User: The binder covers a patch of helices and loops on thiamine-phosphate synthase from Bacillota, where charged side chains lie beside hydrophobic ones.

Target sequence: MGIKKDSVDYSLYLVTDRNILKGRDLFAAVEEAILGGVTLVQLREKEVSSKEFYNTALKMKQLTSHYGIPLIINDRLDIMLAVDAEGLHIGQEDLPLQAARKIIGADKILGYSVSNLDEAKQGKALGADYLGAGPVYYTGTKSDAGKPIGLEELKRIKDSVKIPVVAIGGINETNAAEVKQTGVDGIALVSAILGKQNTGAISRQLISLWKGN

Starting minibinder: DPLAAYLRMSSREVNRNLRELIERYLRRAAERGRPADLRDLFLLFVRAGGAPADAFTDEELDAI

Predicted starting complex, target first:
């Protein structure tokens, strides 16, 4: 029984990065985060072989399916199809959005990275189901690679489209409340969750802040 | 073996080669006034071991 794309909860969107784990087990860290309140998971692998990515994605799909959490694959539409993940997320320098939609079909979730209003409108028009808008704040070691868009542009993006918008880039427990005030549908986090020894505890804190509990 | 070669590629390598191939193919399909068949292009790419875009001839792309 599959997850319907119009029912996805974007509130707390974990994006993986193996380097941040520093030897900790990826699946245990993600499982703890899910139990803590993560609502959506993106698997992101840039440097491992296609074989290793496939094997990781297969195990991650088993894990997320067990908890009823959607799995989004970053970039690799072939891996997404092969493990029957719920969706794909691509950026401005990846596969063209129209091509990705045609290949994965109408029922899979398709996310698109945007950093301004024009890109947001185009992403909606070309078939994205949600947008990842950012980077909202500076993201640490990525100097100048993606200048922050800030809360004002984030709000303009959200107000301009009628599809879910997830904020990403430099978000953590100290600034999530500011991001919530822009009206976006969720926050995507990498190091703010995976950089913590107890990913469950930080996830509980973040989802409580986001949902107002 | 092209499949073995493909399986050894990283996501960075796959994304680079596939993006360049799709862009070239879409330009050519548009110039010829033909609809694009991106699923068949993707299958050709995998069967070729994830080869760079310049490893494909215009004739191969026009046949898709």
């Amino acid at each position: 029984m599959g997850i319907k794309k119009d029912s996805v909860d974007y509130s707390l969107y974990l994006v993986t990065d193996r380097n941040i784990l520093k030897g900790r087990d990826l699946f245990a860290a993600v499982e703890e985060a899910i139990l803590g309140g993560v609502t959506l998971v993106q698997l992101r692998e840039k440097e491992v072989s296609s074989k290793e990515f496939y094997n990781t994605a297969l195990k991650m799909k088993q894990l997320t399916s067990h908890y009823g959490i959607p799995l989004i694959i970053n970039d690799r539409l072939d891996i997404m199809l092969a493990v029957d993940a719920e969706g794909l997320h691509i950026g401005q320098e990846d596969l063209p959005l129209q091509a990705a939609r045609k290949i994965i079909g109408a029922d899979k979730i398709l996310g698109y990275s945007v950093s301004n209003l024009d890109e947001a409108k185009q992403g909606k028009a070309l078939g994205a189901d949600y947008l990842g808008a950012g980077p909202v704040y500076y993201t640490g070691t990525k100097s100048d690679a993606g200048k922050p868009i800030g809360l004002e542009e984030l709000k303009r993006i959200k107000d301009s489209v009628k599809i879910p918008v997830v904020a990403i880039g430099g978000i953590n427990e100290t600034n999530a409340a500011e991001v919530k005030q822009t009206g976006v549908d969720g926050i995507a986090l990498v190091s703010a969750i995976l950089g913590k020894q107890n990913t469950g505890a930080i996830s509980r804190q973040l989802i409580s802040l986001w949902k107002g509990n | 073996d092209p499949l073995a070669a493909y399986l050894r590629m990283s996501s960075r390598e796959v994304n680079r080669n596939l993006r360049e191939l799709i862009e070239r193919y879409l330009r050519r399909a548009a110039e010829r006034g033909r609809p694009a068949d991106l699923r068949d292009l993707f299958l050709l790419f995998v069967r070729a071991g994830g080869a760079p875009a310049d490893a494909f001839t215009d004739e191969e792309l026009d046949a898709i």

Reply: The binder's first helix meets target Ser50 and Lys51, its second runs past Arg76 and Asp94, and its third reaches Leu77 and Ile103. Every structure and binding effect here is a computed estimate, not a measurement.

User: Would mutating binder Tyr6 to Arg and Asn15 to Arg likely compromise its hold?

Reply: Yes, the hold likely weakens. Tyr6 in the first helix hydrogen-bonds to target Ser50, Arg76 and Asp78, and Asn15 in the second to Asp94. The mutant cannot be placed reliably. Added positive charge near target Arg76 may be unwelcome, but either mutation could be responsible.

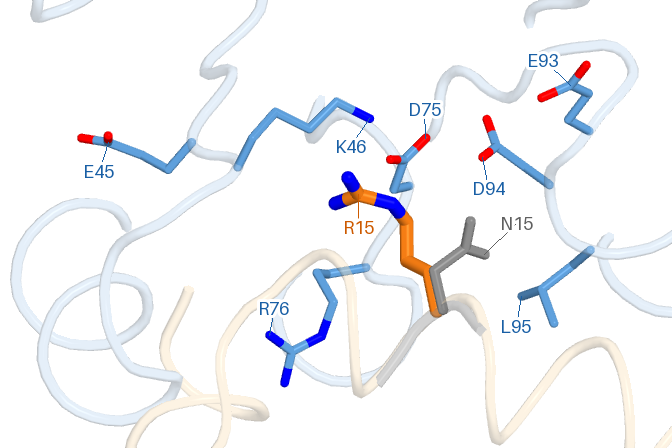
Asn15 to Arg, overlaid on the earlier pose near target Arg76 and Asp94, with the old side chain gray, the new orange and target residues blue. Each close-up shows one of several predicted models, with close polar atoms joined by dashes; the text goes by what most predictions agree on, which may be fewer bonds.

User: Claim: the binder's Arg8 to Trp mutant binds better than the running best. Agree or disagree?

Reply: Disagree; it is predicted to bind worse. Arg8, in the first helix, only grazes target Ser49, and the mutant's pose is uncertain, so the contacts leave this unexplained.

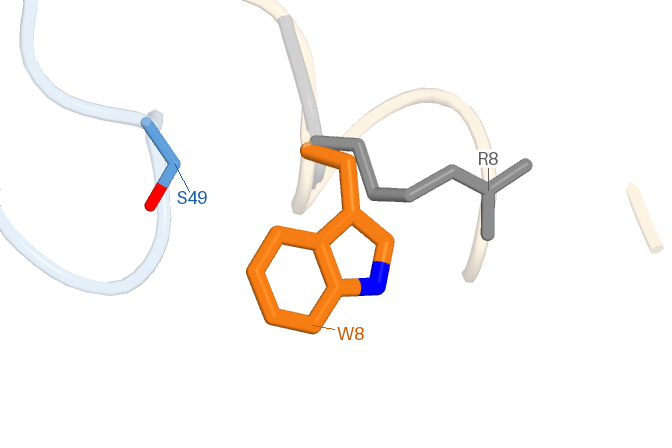
Arg8 to Trp beside target Ser49.

User: Predict which way binder Arg19 to Gly shifts affinity.

Reply: Downward; affinity likely drops. Arg19, in the second helix, hydrogen-bonds to the backbone of target Glu93 and rests against Glu93 and Asp94. No dependable pose emerges with glycine, which has no side chain to reach them and may loosen the helix.

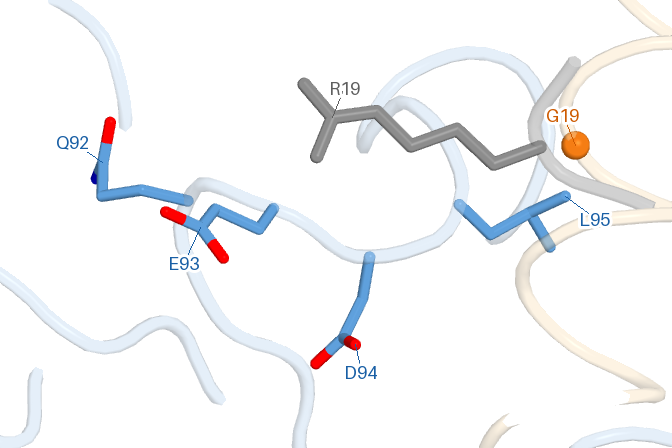
Arg19 to Gly near target Glu93 and Asp94.

User: What's binder Tyr6 to Phe likely to do to binding?

Reply: Likely very little. Without the hydroxyl, the hydrogen bonds to target Arg76 and Asp78 disappear, while the backbone bond to Ser50 stays. That suggests the ring matters more than its hydroxyl. The starting design remains the running best.

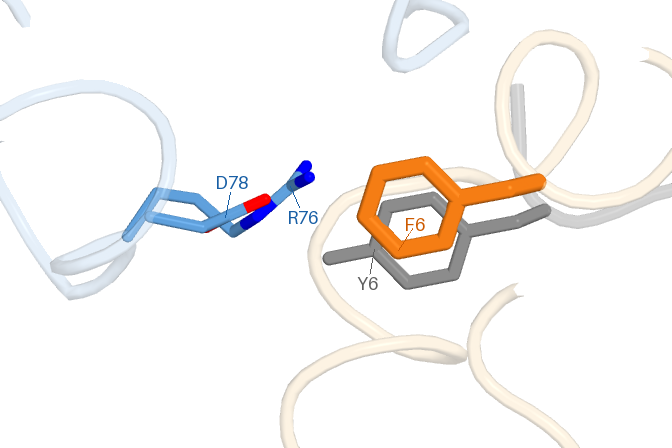
Tyr6 to Phe beside target Arg76 and Asp78.

User: Would binder Phe42 to Asp likely compromise the hold?

Reply: Yes, probably. Phe42, in the third helix, lies against target Leu77 and Asp78. The mutant's placement is doubtful, but aspartate would plausibly forfeit hydrophobic packing on the leucine and repel Asp78.

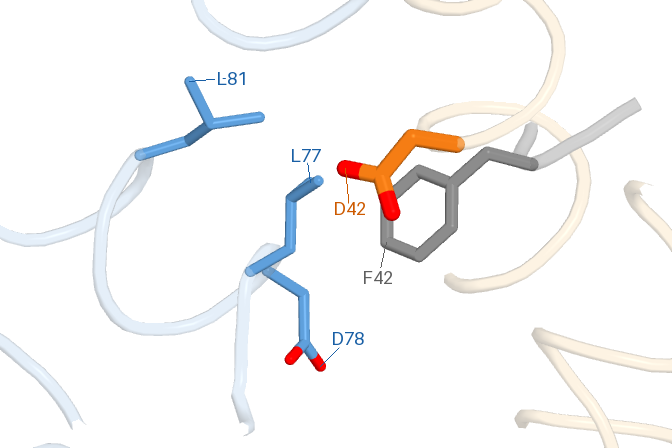
Phe42 to Asp near target Leu77, Asp78 and Leu81.

User: Claim: binder Asn15 to Tyr improves on the running best. Agree?

Reply: Disagree; predicted binding is worse. Asn15 nestles against target Asp94 and hydrogen-bonds to it, whereas the tyrosine mutant has no trustworthy pose. This spot may have little room, which would also fit the earlier arginine mutant.

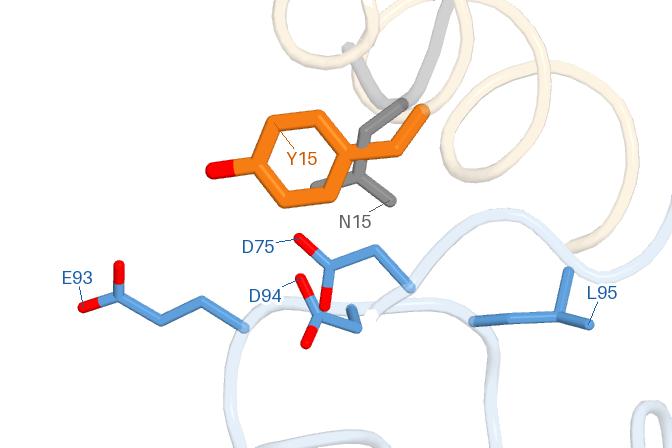
Asn15 to Tyr near target Glu93, Asp94 and Leu95.

User: Which way do binder Tyr6 to Trp and Leu38 to Phe together shift affinity?

Reply: Sharply upward, in the prediction. Trp6 gives up the hydrogen bond to target Arg76, keeps those to Ser50 and Asp78, and adds packing on Ser50 and Ile79. Phe38, in the third helix, touches Ala99, Lys102 and Ile103, as leucine does. Binder Phe42 also gains Leu81 and Ile103. The broader tryptophan ring may fill its site better, though the pair shares the credit. This becomes the running best.

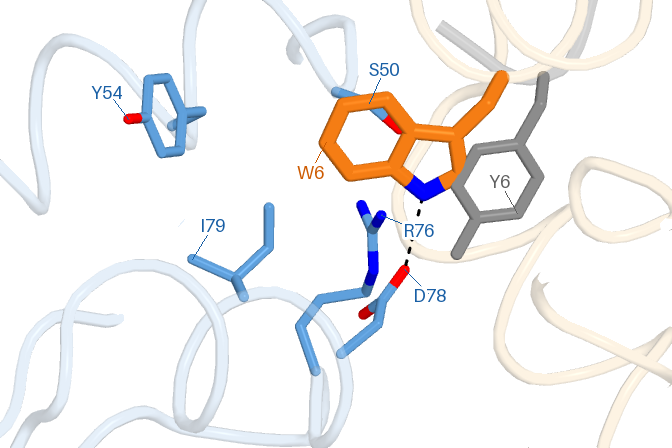
Tyr6 to Trp among target Ser50, Tyr54, Arg76, Asp78 and Ile79.

User: What are binder Leu7 to Tyr and Arg19 to Gln likely to do?

Reply: Likely nothing much. In the first helix, Tyr7 keeps leucine's contacts with target Lys51 and adds a backbone bond to Ser50. Gln19 stops packing on Asp94 but still bonds to the Glu93 backbone, so a long, neutral, polar residue seems tolerable there. Neither mutation is kept.

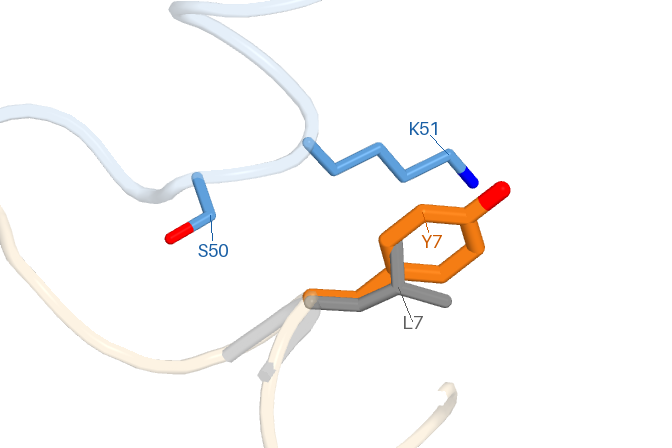
Leu7 to Tyr beside target Ser50 and Lys51.

User: Would binder Trp6 to Met likely compromise the hold?

Reply: Yes, severely, by the prediction. Methionine retains the backbone bond to target Ser50 and touches Asp78, but loses the hydrogen bond to Asp78 and the packing on Ser50 and Ile79. A flexible chain apparently cannot replace the broad ring.

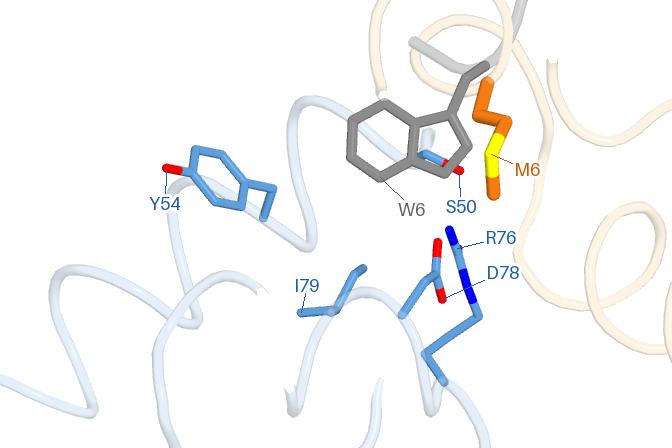
Trp6 to Met among target Ser50, Asp78 and Ile79.

User: Claim: the binder with Met9 to Ala and Arg19 to Leu beats the running best. Agree?

Reply: Disagree; it is expected to bind far worse, and its pose is unresolved. Met9, in the loop after the first helix, bonds to target Ser50 through its backbone, which alanine could also do. Leucine's side chain cannot hydrogen-bond to Glu93 and may suit that acidic loop poorly. The two effects cannot be separated.

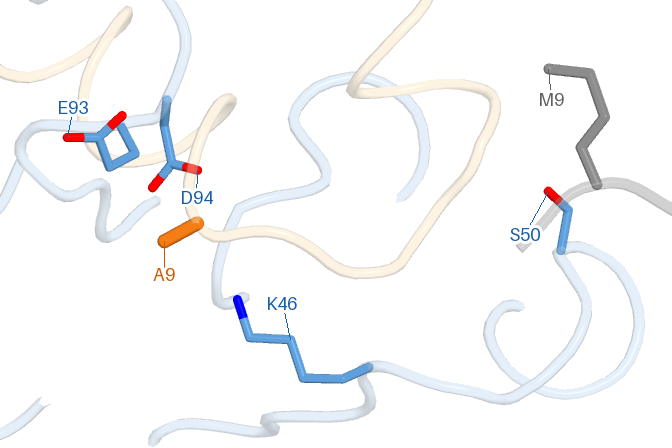
Met9 to Ala, overlaid on the earlier pose near target Lys46 and Ser50.

User: Predict the direction for binder Arg19 to Asp.

Reply: Steeply downward; affinity likely drops a lot. No convincing pose is found. Replacing arginine with a short, negative side chain beside target Glu93 and Asp94 probably turns attraction into repulsion.

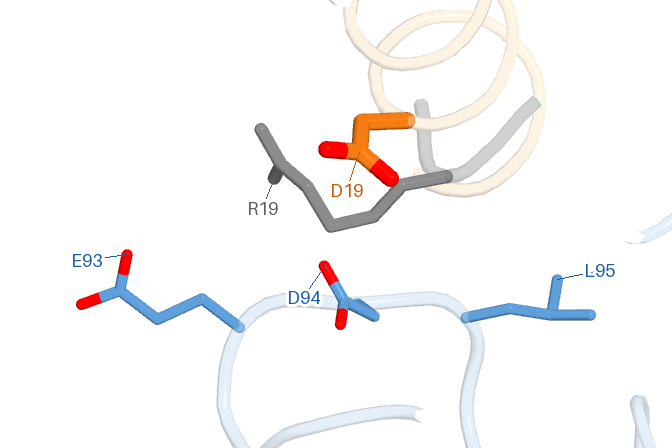
Arg19 to Asp near target Glu93 and Asp94.

User: What are binder Arg8 to Ala and Val14 to Arg likely to do?

Reply: Likely diminish binding greatly, leaving the pose in doubt. Val14, in the second helix, sits against target Arg76, where another arginine could bring crowding and repulsion. Yet both mutants that replace the lightly touching Arg8 fare worse, so its loss may matter too.

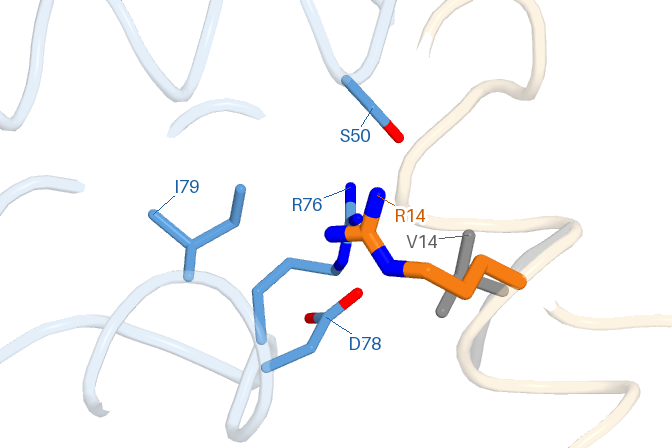
Val14 to Arg, overlaid on the earlier pose near target Arg76 and Asp78.

User: Would binder Ile22 to Val and Phe38 to Trp likely compromise the hold?

Reply: Unlikely; the hold probably stays the same. In the second helix, the shorter Val22 keeps target Leu95 and Pro96 but loses Ala99. Trp38 meets the same residues as phenylalanine, so extra bulk has no evident benefit. The running best is unchanged.

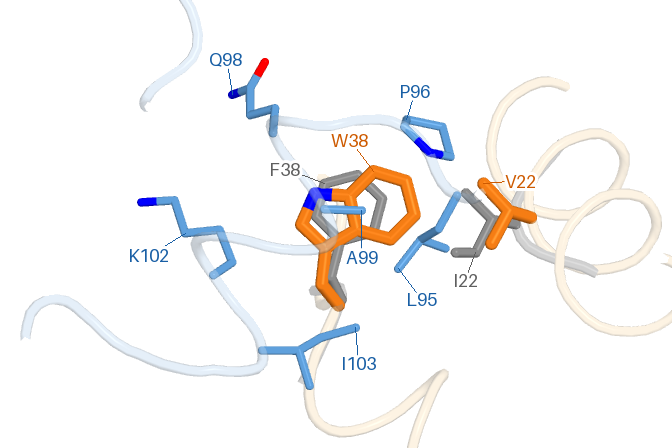
Phe38 to Trp and Ile22 to Val near target Leu95, Pro96, Ala99, Lys102 and Ile103.

User: Claim: the binder's Arg39 to Gln mutant is better than the running best. Agree?

Reply: Agree, it is predicted to bind better. Arg39, in the third helix, only brushes target Lys102 and Ile103. Glutamine hydrogen-bonds to the Lys102 backbone and may also relieve repulsion from that lysine. Binder Leu18 picks up contact with Leu95 as well. Gln39 joins the running best.

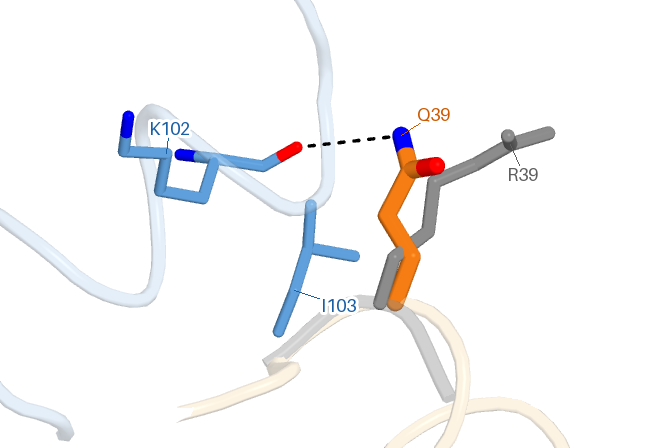
Arg39 to Gln beside target Lys102 and Ile103.

User: Which way do binder Trp6 to Tyr and Ala55 to Asp shift affinity?

Reply: Downward; the predicted drop is large. Tyrosine regains target Arg76 but loses Ile79 and the backbone bond to Ser50, while binder Leu18 and Ile22 shift toward Asp78 and Leu77. Loop position 55 makes no lasting contact either way. Losing tryptophan is the likelier cause, though Asp55 could act indirectly.

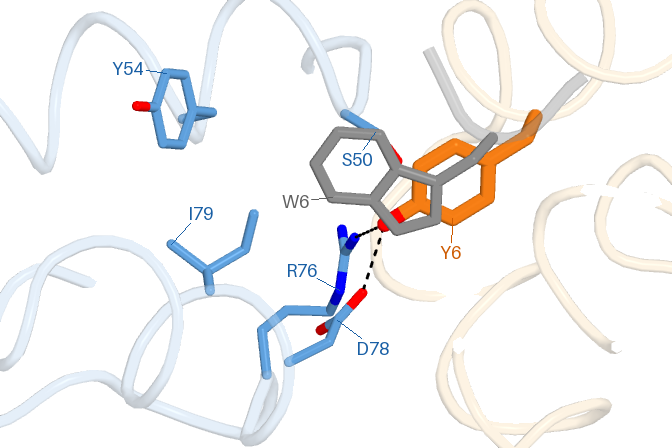
Trp6 to Tyr among target Ser50, Arg76, Asp78 and Ile79.

User: What are binder Arg12 to Ala and Phe38 to Leu likely to do?

Reply: Likely enhance binding. In the second helix, Ala12 gives up arginine's salt bridge to target Glu47 and backbone bond to Lys46. Leu38 keeps phenylalanine's partners. Binder Trp6 gains Tyr54 and Gln39 gains Ile103, while Arg19 loses its bond to Glu93. The binder may settle more snugly onto the target's helices, but neither mutation is isolated. Both are kept.

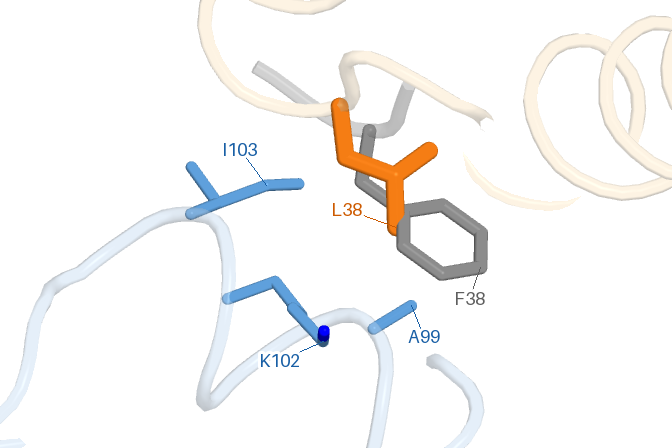
Phe38 to Leu beside target Ala99, Lys102 and Ile103.

User: Which design is best overall, and what does this target want?

Reply: The best carries Tyr6 to Trp, Arg12 to Ala and Arg39 to Gln, with Leu38 restored. It has a confidently modelled interface and is predicted to bind far better than the start.

Final sequence: DPLAAWLRMSSAEVNRNLRELIERYLRRAAERGRPADLQDLFLLFVRAGGAPADAFTDEELDAI

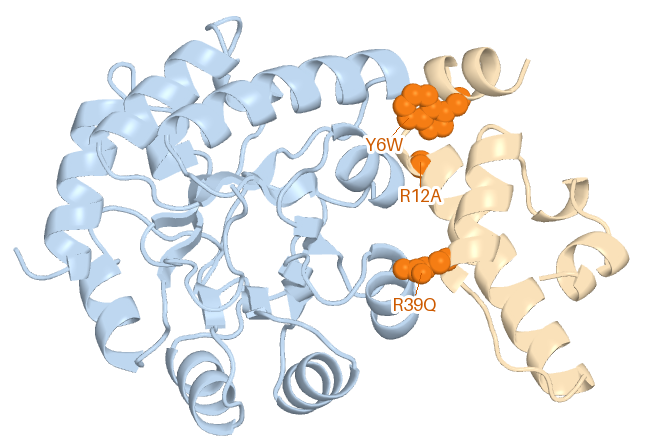
The final complex, with the target pale blue, the binder pale orange and side chains that differ from the start as orange spheres.

The predictions favor tryptophan at binder position 6, packing on target Ser50, Tyr54 and Ile79 and hydrogen-bonding to Asp78. Beside it, the backbones of binder Leu7 and Met9 hold target Ser50 and Lys51, while binder Ser11 and Val14 meet Arg76.

They also favor hydrophobic side chains at binder positions 18, 22, 38 and 42, covering target Leu77, Leu81, Leu95, Ala99 and Ile103, with leucine sufficient at 38. Glutamine suits position 39, beside target Lys102. Position 19 appears to prefer something long, polar and not acidic, and position 15 a small polar residue. The salt bridge from position 12 looks dispensable.

In the binder, the predictions argue against aspartate at 19 or 42, glycine at 19, methionine at 6, tyrosine at 15 and tryptophan at 8. Arginine at 6, 14 or 15 is also suspect, though it appears only in paired mutations.